# A nanobody against a DUF2019 domain protein from Marmoricola

The nanobody covered a largely helical surface of the DUF2019 domain-containing protein from Marmoricola sp. OAE513, where aromatic and aliphatic side chains lay among polar ones and loops formed the edges. Structures and outcomes alike were computed, not measured in an assay.

Target: MNADVERTLARYRDKAEAHAPLTTDHVRKANRLFKAMHQLAKELRSTEEGRAALLTMLDHPLPGVRMNAAAECLPFAPDAAVPVIEAIEQLGVFESLSAKYTLIGYRNGTLNMDW

Starting nanobody: QVQLVESGGGPVEAGGSLRLSCAASGRLPSNDVIAWFRQAPGKEREFLSVLVWSGGDASIADSVKGRFTMSRDPAKITVYLQMNGLKPEDTAVYYCAAYYLNTGNGSFARLELGDWGQGTQVTVSS

In silico complex, binder last:
């Protein structure tokens, strides 16, 4: 794996792990992390190696990390991402509602991950 | 800002039922979401359920699925948590919280915290 891709993935992963537990209680900090994670994910999606690196996040143990990574993978790997989001929808966790409405947006063509 | 007031807690025997209420002091926008959490002494806060206000769409945690259900009364601007088959391990302070379901410009859907209620104690005796 390219050293720049490894570094970008590590930064994304660290922020995603910090972000996940904050979403219920600490919305300002969670939103700042969310925005930073999204820019790193867009950087990763820009190359084949970065896309492969981002896909490694789809089996992370935290549902919040899986949900974010899977949403970022929808533009280039829906066959890998959709089943992950569907499983989160059925898991009965806080993120399950976000999973449901993200899939609705993806399926009806309104989802935009290039913001 | 919406103020949330929980009520309906109290002591109950194992196997019994309670209905918790989360009453809002103002209008709830269509994208508002009400969630229930609980926190037992010495434990982390546990997610229980979430309901989208406009359509009543709800999700329930697996740990309480089949025993707990959500409903709403639009006229009273109130969300309910019906708790059946209560066990001593359900003893906790129960909180409701309001979130805004942000789909901003077609972005991935996110819940953004608006406010917490102050909590209501449920104590299940064995």

The binder's CDR3 reached target Phe34 and its neighbors, CDR2 faced the helix bearing target Leu97, Lys100 and Tyr101, and the framework met target Thr24, Asp25 and Phe94. Numbering is sequential along each chain, with no antibody scheme. Every change was made in the template, the best binder so far.

## 1. p.Phe108Lys

The modeled complex suggested that p.Phe108Lys greatly loosened binding. In CDR3, Phe108 had nestled among target Phe34, Met67, Asn68, Ala71, Thr102 and Met113. With lysine, no reliable pose emerged. A slender, charged chain was probably a poor substitute for a flat ring in this largely nonpolar pocket.

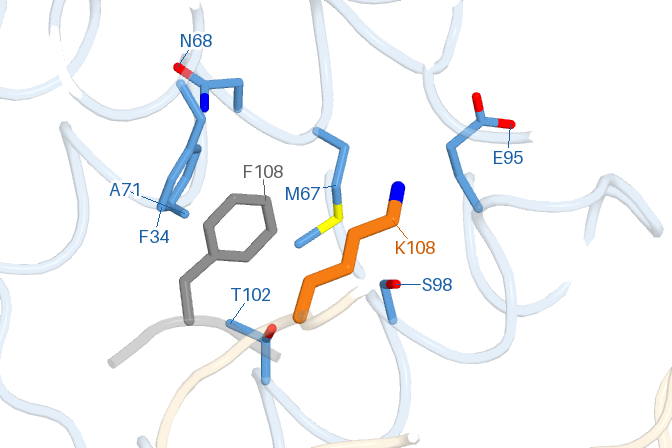
The p.Phe108Lys variant laid onto the earlier pose near target Phe34, Met67 and Asn68, with the old side chain gray, the new one orange and target residues blue. In every panel, a dashed line is a polar contact in that particular model; the text goes by what most predictions agree on, which may be fewer bonds.

## 2. p.Tyr99Ser

Per the model, p.Tyr99Ser probably impaired recognition of the target. This CDR3 tyrosine had rested against target Thr24 and Phe94 and hydrogen-bonded to the Thr24 backbone. Serine, apparently too short, made no lasting contact, and new contacts elsewhere in CDR3 did not compensate.

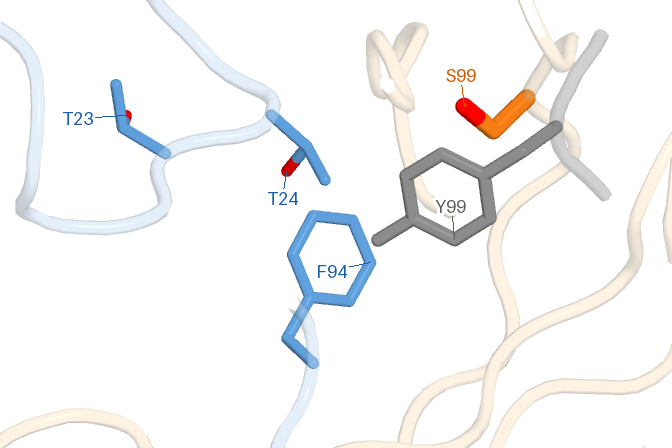
The p.Tyr99Ser change with target Thr23, Thr24 and Phe94.

## 3. p.Asp57Ser

Predicted affinity following p.Asp57Ser turned out much lower. In CDR2, Asp57 had formed a salt bridge with target Lys100 and a hydrogen bond with target Tyr101. Serine is polar but uncharged, and the variant could not be placed with confidence, suggesting that the carboxylate anchored this loop.

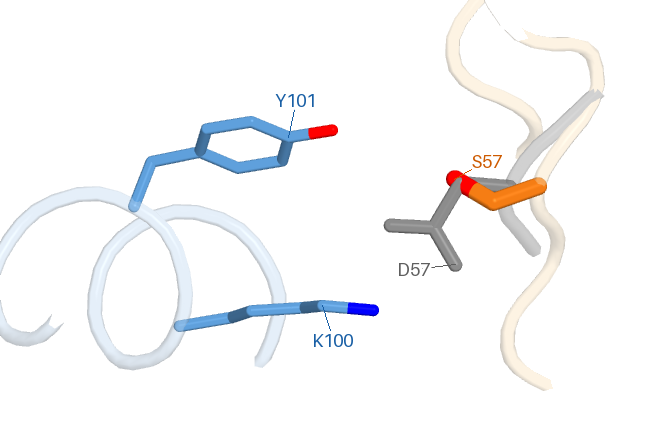
The p.Asp57Ser variant laid onto the earlier pose, with target Lys100 and Tyr101.

## 4. p.Asp57Val

With p.Asp57Val, the binder was expected to bind far less readily. Valine approaches aspartate in size but can make neither the salt bridge nor the hydrogen bond. Again the pose was uncertain, consistent with a need for charge here.

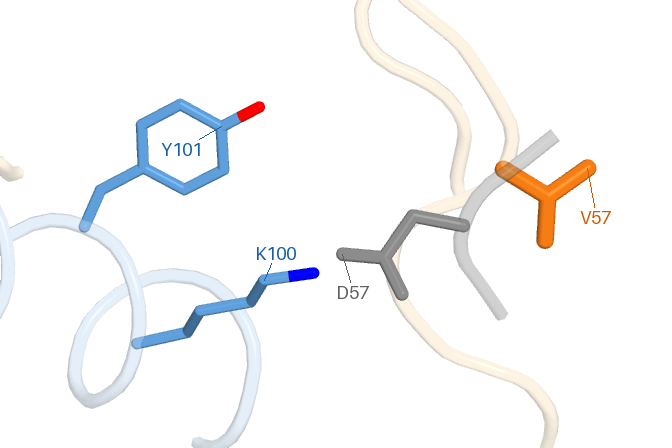
The p.Asp57Val change with target Lys100 and Tyr101.

## 5. p.Val52Leu

The binder bearing p.Val52Leu was predicted to engage the target more tightly than the template did. In CDR2, valine had touched target Leu97 and Tyr101, whereas leucine lay against Tyr101 alone. The longer nonpolar chain may have fitted that ring better, although the contacts left the gain unexplained. This variant became the template.

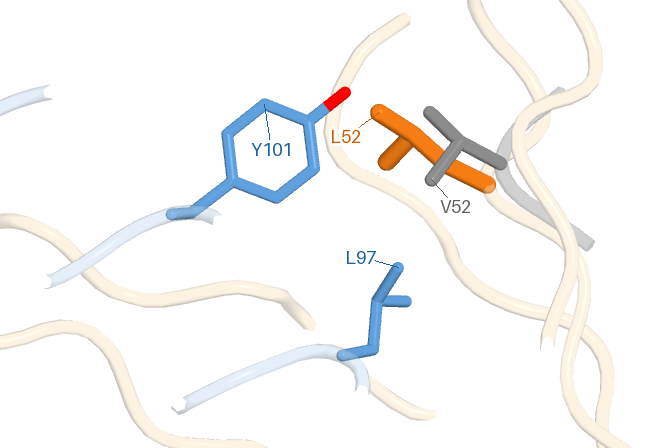
The p.Val52Leu change with target Leu97 and Tyr101.

## 6. p.Phe108Arg

Relative to the template, p.Phe108Arg greatly strengthened the modeled association. Arginine kept phenylalanine's contacts with target Phe34, Ala71 and Thr102, gave up Met113, and reached Met67 and Asn68, which the ring had not touched in this template.

Lysine had fared badly, albeit before Leu52 was present, so positive charge alone was an unlikely explanation. Arginine's flat guanidinium group can pack somewhat like a ring while offering hydrogen bonds, which may suit a greasy pocket with polar spots. Arg108 was carried forward with Leu52.

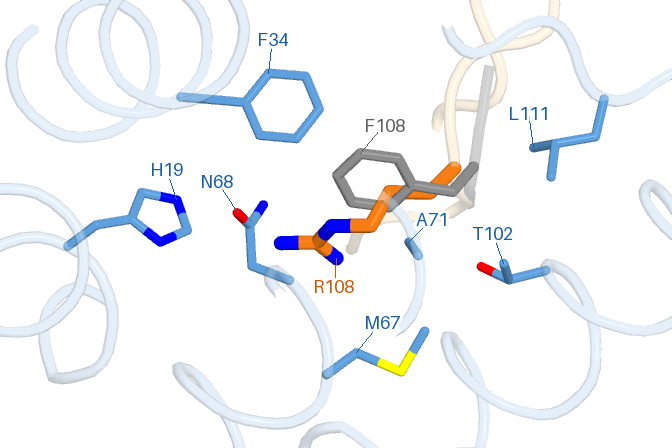
The p.Phe108Arg change with target Phe34, Met67, Asn68, Ala71 and Thr102.

## 7. p.Asp32Thr + p.Glu112Ile

The modeled complex suggested much looser binding with p.Asp32Thr + p.Glu112Ile. Position 32, in CDR1, had no persistent contact before or after. In CDR3, Glu112 had hydrogen-bonded to target Asn31, while isoleucine leaned on target Thr24 and Val27. The binder shifted, losing hydrogen bonds to the backbones of target Thr23 and Asn112. This variant could not separate the two changes' effects.

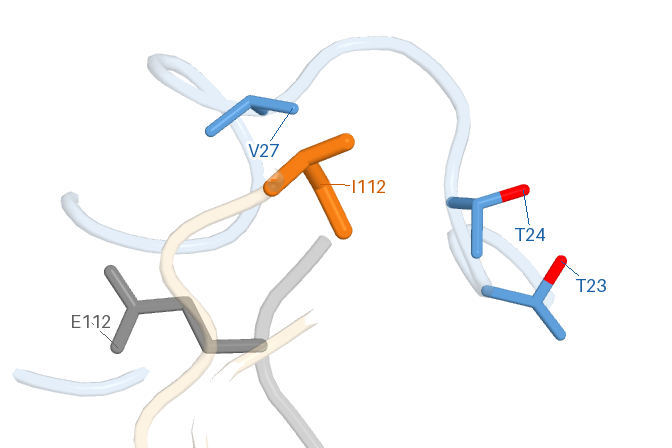
The p.Glu112Ile change with target Thr23, Thr24 and Val27, the old binder laid onto the new pose.

## 8. p.Tyr100Phe

Per the model, p.Tyr100Phe probably impaired recognition severely. Neither ring at this CDR3 position held on to the target, yet the pose moved and contacts with target Phe94 and Trp115 were lost. The hydroxyl may have supported the loop's own shape, though the interface offered no direct explanation.

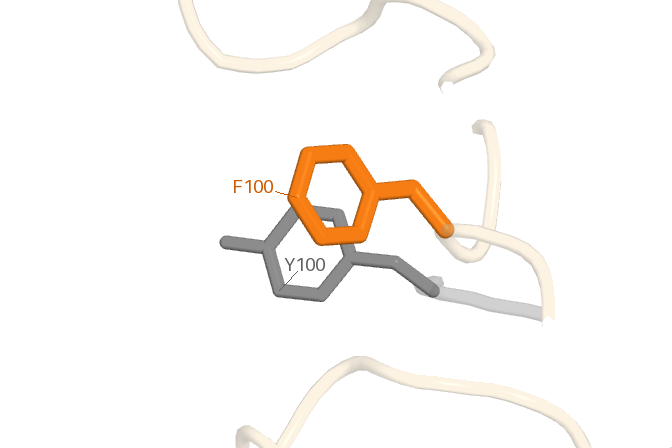
The p.Tyr100Phe change, with no target residue near enough to draw.

## 9. p.Gly55Glu

Computed affinity following p.Gly55Glu was essentially unchanged. The CDR2 glycine had made no regular contact, and glutamate only grazed target Tyr101, as might be expected at the rim of an interface. The template kept its glycine.

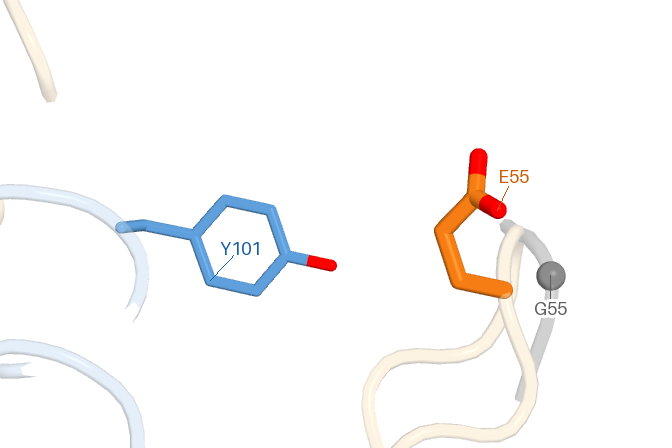
The p.Gly55Glu change with target Tyr101.

## 10. p.Leu52Lys

With p.Leu52Lys, the binder was expected to bind less readily. Lysine lay against target Tyr101, as leucine had. Presumably its unbranched, charged chain covered the ring less well.

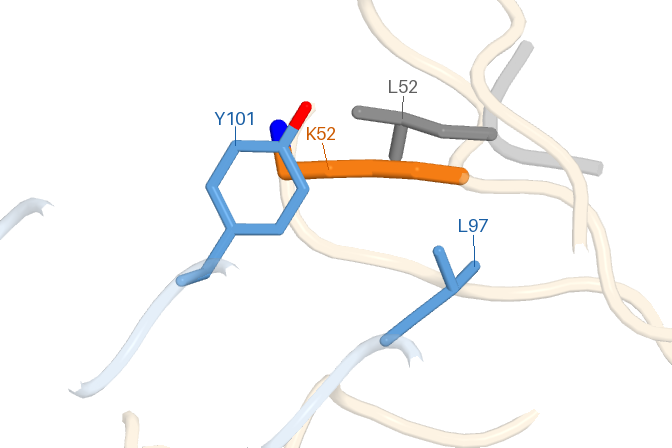
The p.Leu52Lys change with target Leu97 and Tyr101.

## 11. p.Tyr99Trp

The binder bearing p.Tyr99Trp was predicted to engage the target far less tightly. Tryptophan still met target Phe94 but lacked tyrosine's hydrogen bond, which in this template went to the backbone of target Thr23. The pose shifted, and the backbone bond between binder Gly106 and target Asn112 disappeared. Together with serine, this suggested that both tyrosine's size and its hydroxyl placement mattered.

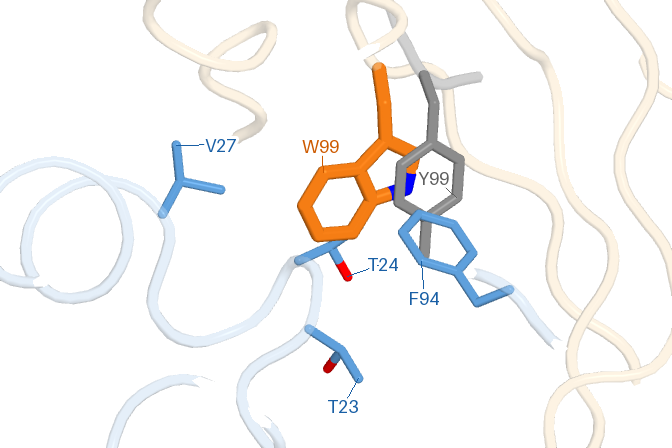
The p.Tyr99Trp change with target Thr23, Thr24, Val27 and Phe94.

## 12. p.Leu111Ile

Relative to the template, p.Leu111Ile greatly weakened the modeled association. Isoleucine kept this CDR3 position's contact with target Phe94 and added a backbone hydrogen bond to target Ser98. However, binder Val33, Tyr99 and Arg108 lost contacts with target Leu97, Thr23 and Asn68, respectively. Branching nearer the backbone may have disturbed how the loop sat.

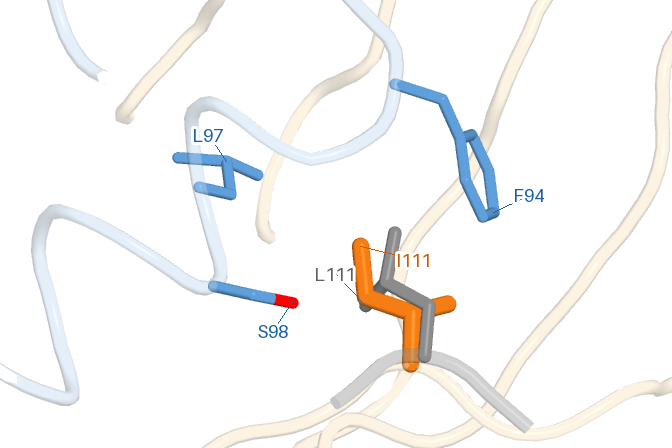
The p.Leu111Ile change with target Phe94, Leu97 and Ser98.

## 13. p.Gly55Glu + p.Glu112Ile

The modeled complex suggested that p.Gly55Glu + p.Glu112Ile tightened binding. Glu55 again brushed target Tyr101, while Ile112 traded glutamate's hydrogen bond with target Asn31 for light contact with Val27 and Asn31.

Glu55 alone had been neutral, so the gain probably needed Ile112, by itself or in combination, though such faint contacts explained little. The loss in variant 7 may therefore have come from Thr32 or its pairing with Ile112. Both Glu55 and Ile112 joined the template.

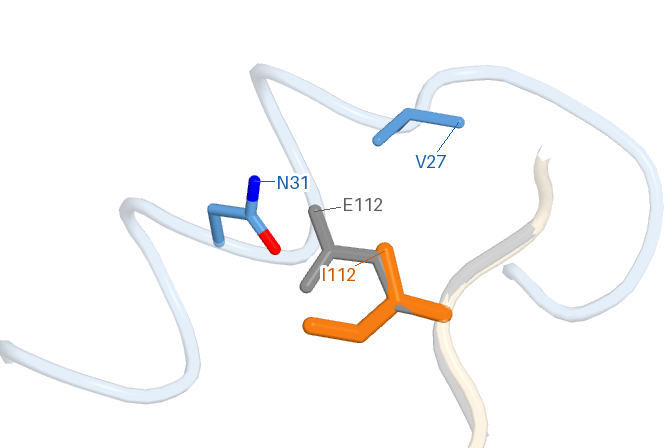
The p.Glu112Ile change with target Val27 and Asn31.

## 14. p.Leu52Ile + p.Arg108Asn

Per the model, p.Leu52Ile + p.Arg108Asn probably impaired recognition. Ile52 retained leucine's contact with target Tyr101. Arg108, by now hydrogen-bonded to target Asn68, gave way to an asparagine that kept target Phe34 and Ala71, touched Met113 and hydrogen-bonded to Trp115, but missed Met67, Asn68 and Thr102. The shorter reach was a plausible cause, although neither change was tested alone.

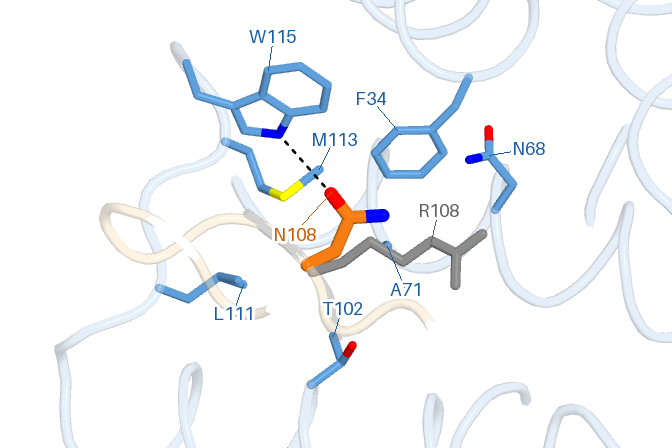
The p.Arg108Asn change with target Phe34, Asn68, Ala71, Met113 and Trp115.

## 15. p.Leu113Tyr

Predicted affinity following p.Leu113Tyr turned out lower. Tyrosine preserved this CDR3 leucine's contacts with target Thr24 and Val27 and added a hydrogen bond to target Asp25. Meanwhile, binder Trp116 lost its bond to the Thr24 backbone, and binder Arg45 gained one to that residue. The bulkier ring may have crowded this edge.

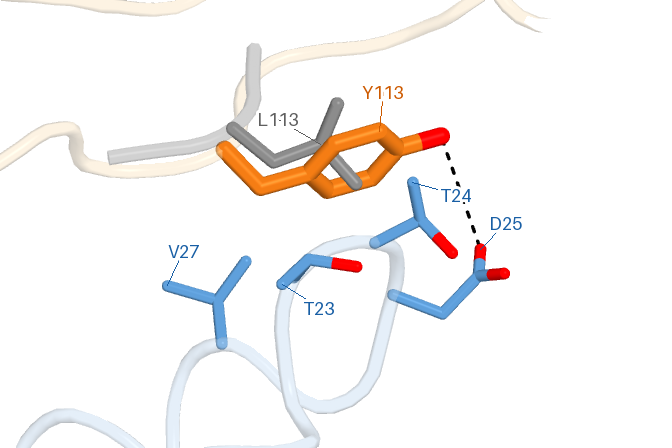
The p.Leu113Tyr change with target Thr24, Asp25 and Val27.

## 16. p.Leu101Tyr + p.Arg110Ile

With p.Leu101Tyr + p.Arg110Ile, both in CDR3, the binder was expected to bind far less readily. Leu101 had touched only target Tyr101, while the new tyrosine also reached target Leu97 and Ser98 and hydrogen-bonded to their backbones. Arg110 had lain against target Phe34 and bonded to Asn31 and the Ala30 backbone, whereas isoleucine merely skimmed target Val27 and Asn31. Losing that network may have been costly, but either change could have contributed.

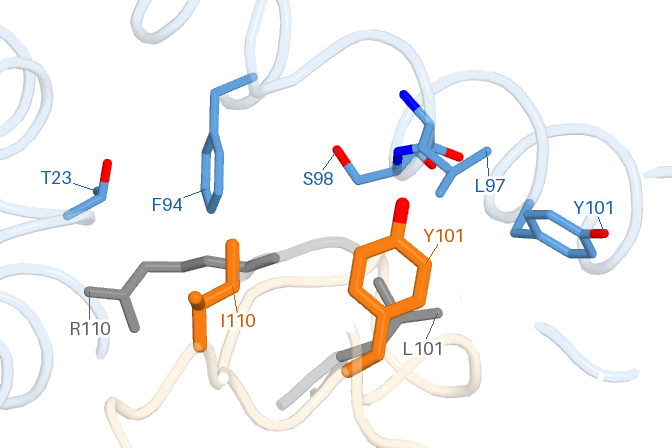
The p.Leu101Tyr + p.Arg110Ile changes with target Phe94, Leu97, Ser98 and Tyr101, the old binder laid onto the new pose.

## 17. p.Arg108Leu

The binder bearing p.Arg108Leu was predicted to engage the target less tightly. Leucine touched target Phe34, Ala71 and Met113 but gave up Met67, Thr102 and the hydrogen bond to Asn68. Nonpolar bulk alone apparently could not replace arginine's length and polar, planar tip.

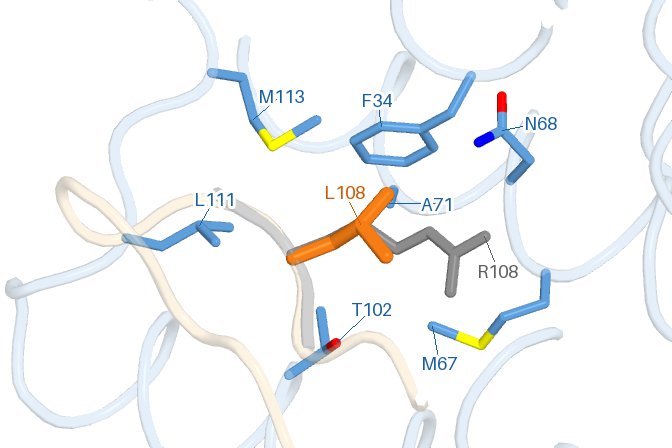
The p.Arg108Leu change with target Phe34, Met67, Asn68, Ala71 and Met113.

## What the target wants from a binder

The best design was variant 13, carrying p.Val52Leu + p.Gly55Glu + p.Phe108Arg + p.Glu112Ile. Its interface was modeled with confidence, and its predicted binding was far better than at the start.

Final nanobody: QVQLVESGGGPVEAGGSLRLSCAASGRLPSNDVIAWFRQAPGKEREFLSVLLWSEGDASIADSVKGRFTMSRDPAKITVYLQMNGLKPEDTAVYYCAAYYLNTGNGSRARLILGDWGQGTQVTVSS

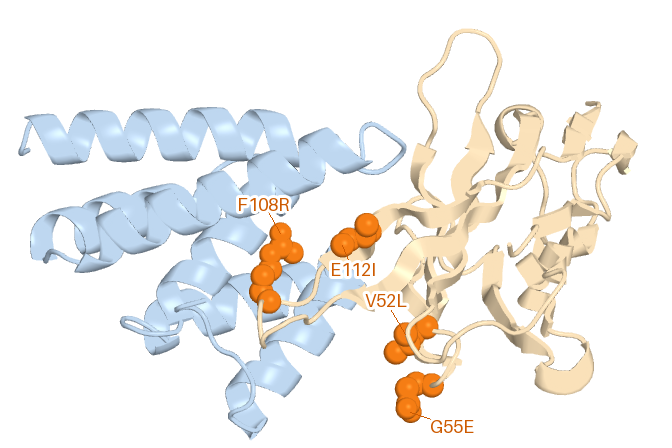
The final complex, with the target pale blue, the binder pale orange and side chains differing from the start as orange spheres.

The predictions favored arginine at binder position 108, spanning the pocket from target Phe34 to Asn68. Along the target's Lys100 and Tyr101 helix, they favored Asp57 for its charge and Leu52 for nonpolar packing. Around target Thr23, Thr24 and Phe94, they preferred binder Tyr99, Leu111 and Leu113. Binder Arg110 looked worth keeping for its hydrogen bonds, although it was never changed alone, and Ile112 helped when paired with Glu55.

The predictions argued against lysine at binder positions 52 or 108, removing the charge at 57, resizing 99, adding bulk at 113 and moving the branch at 111. Even binder Tyr100, with no direct contact, was better left alone. Extra hydrogen bonds did not rescue variants that gave up established contacts.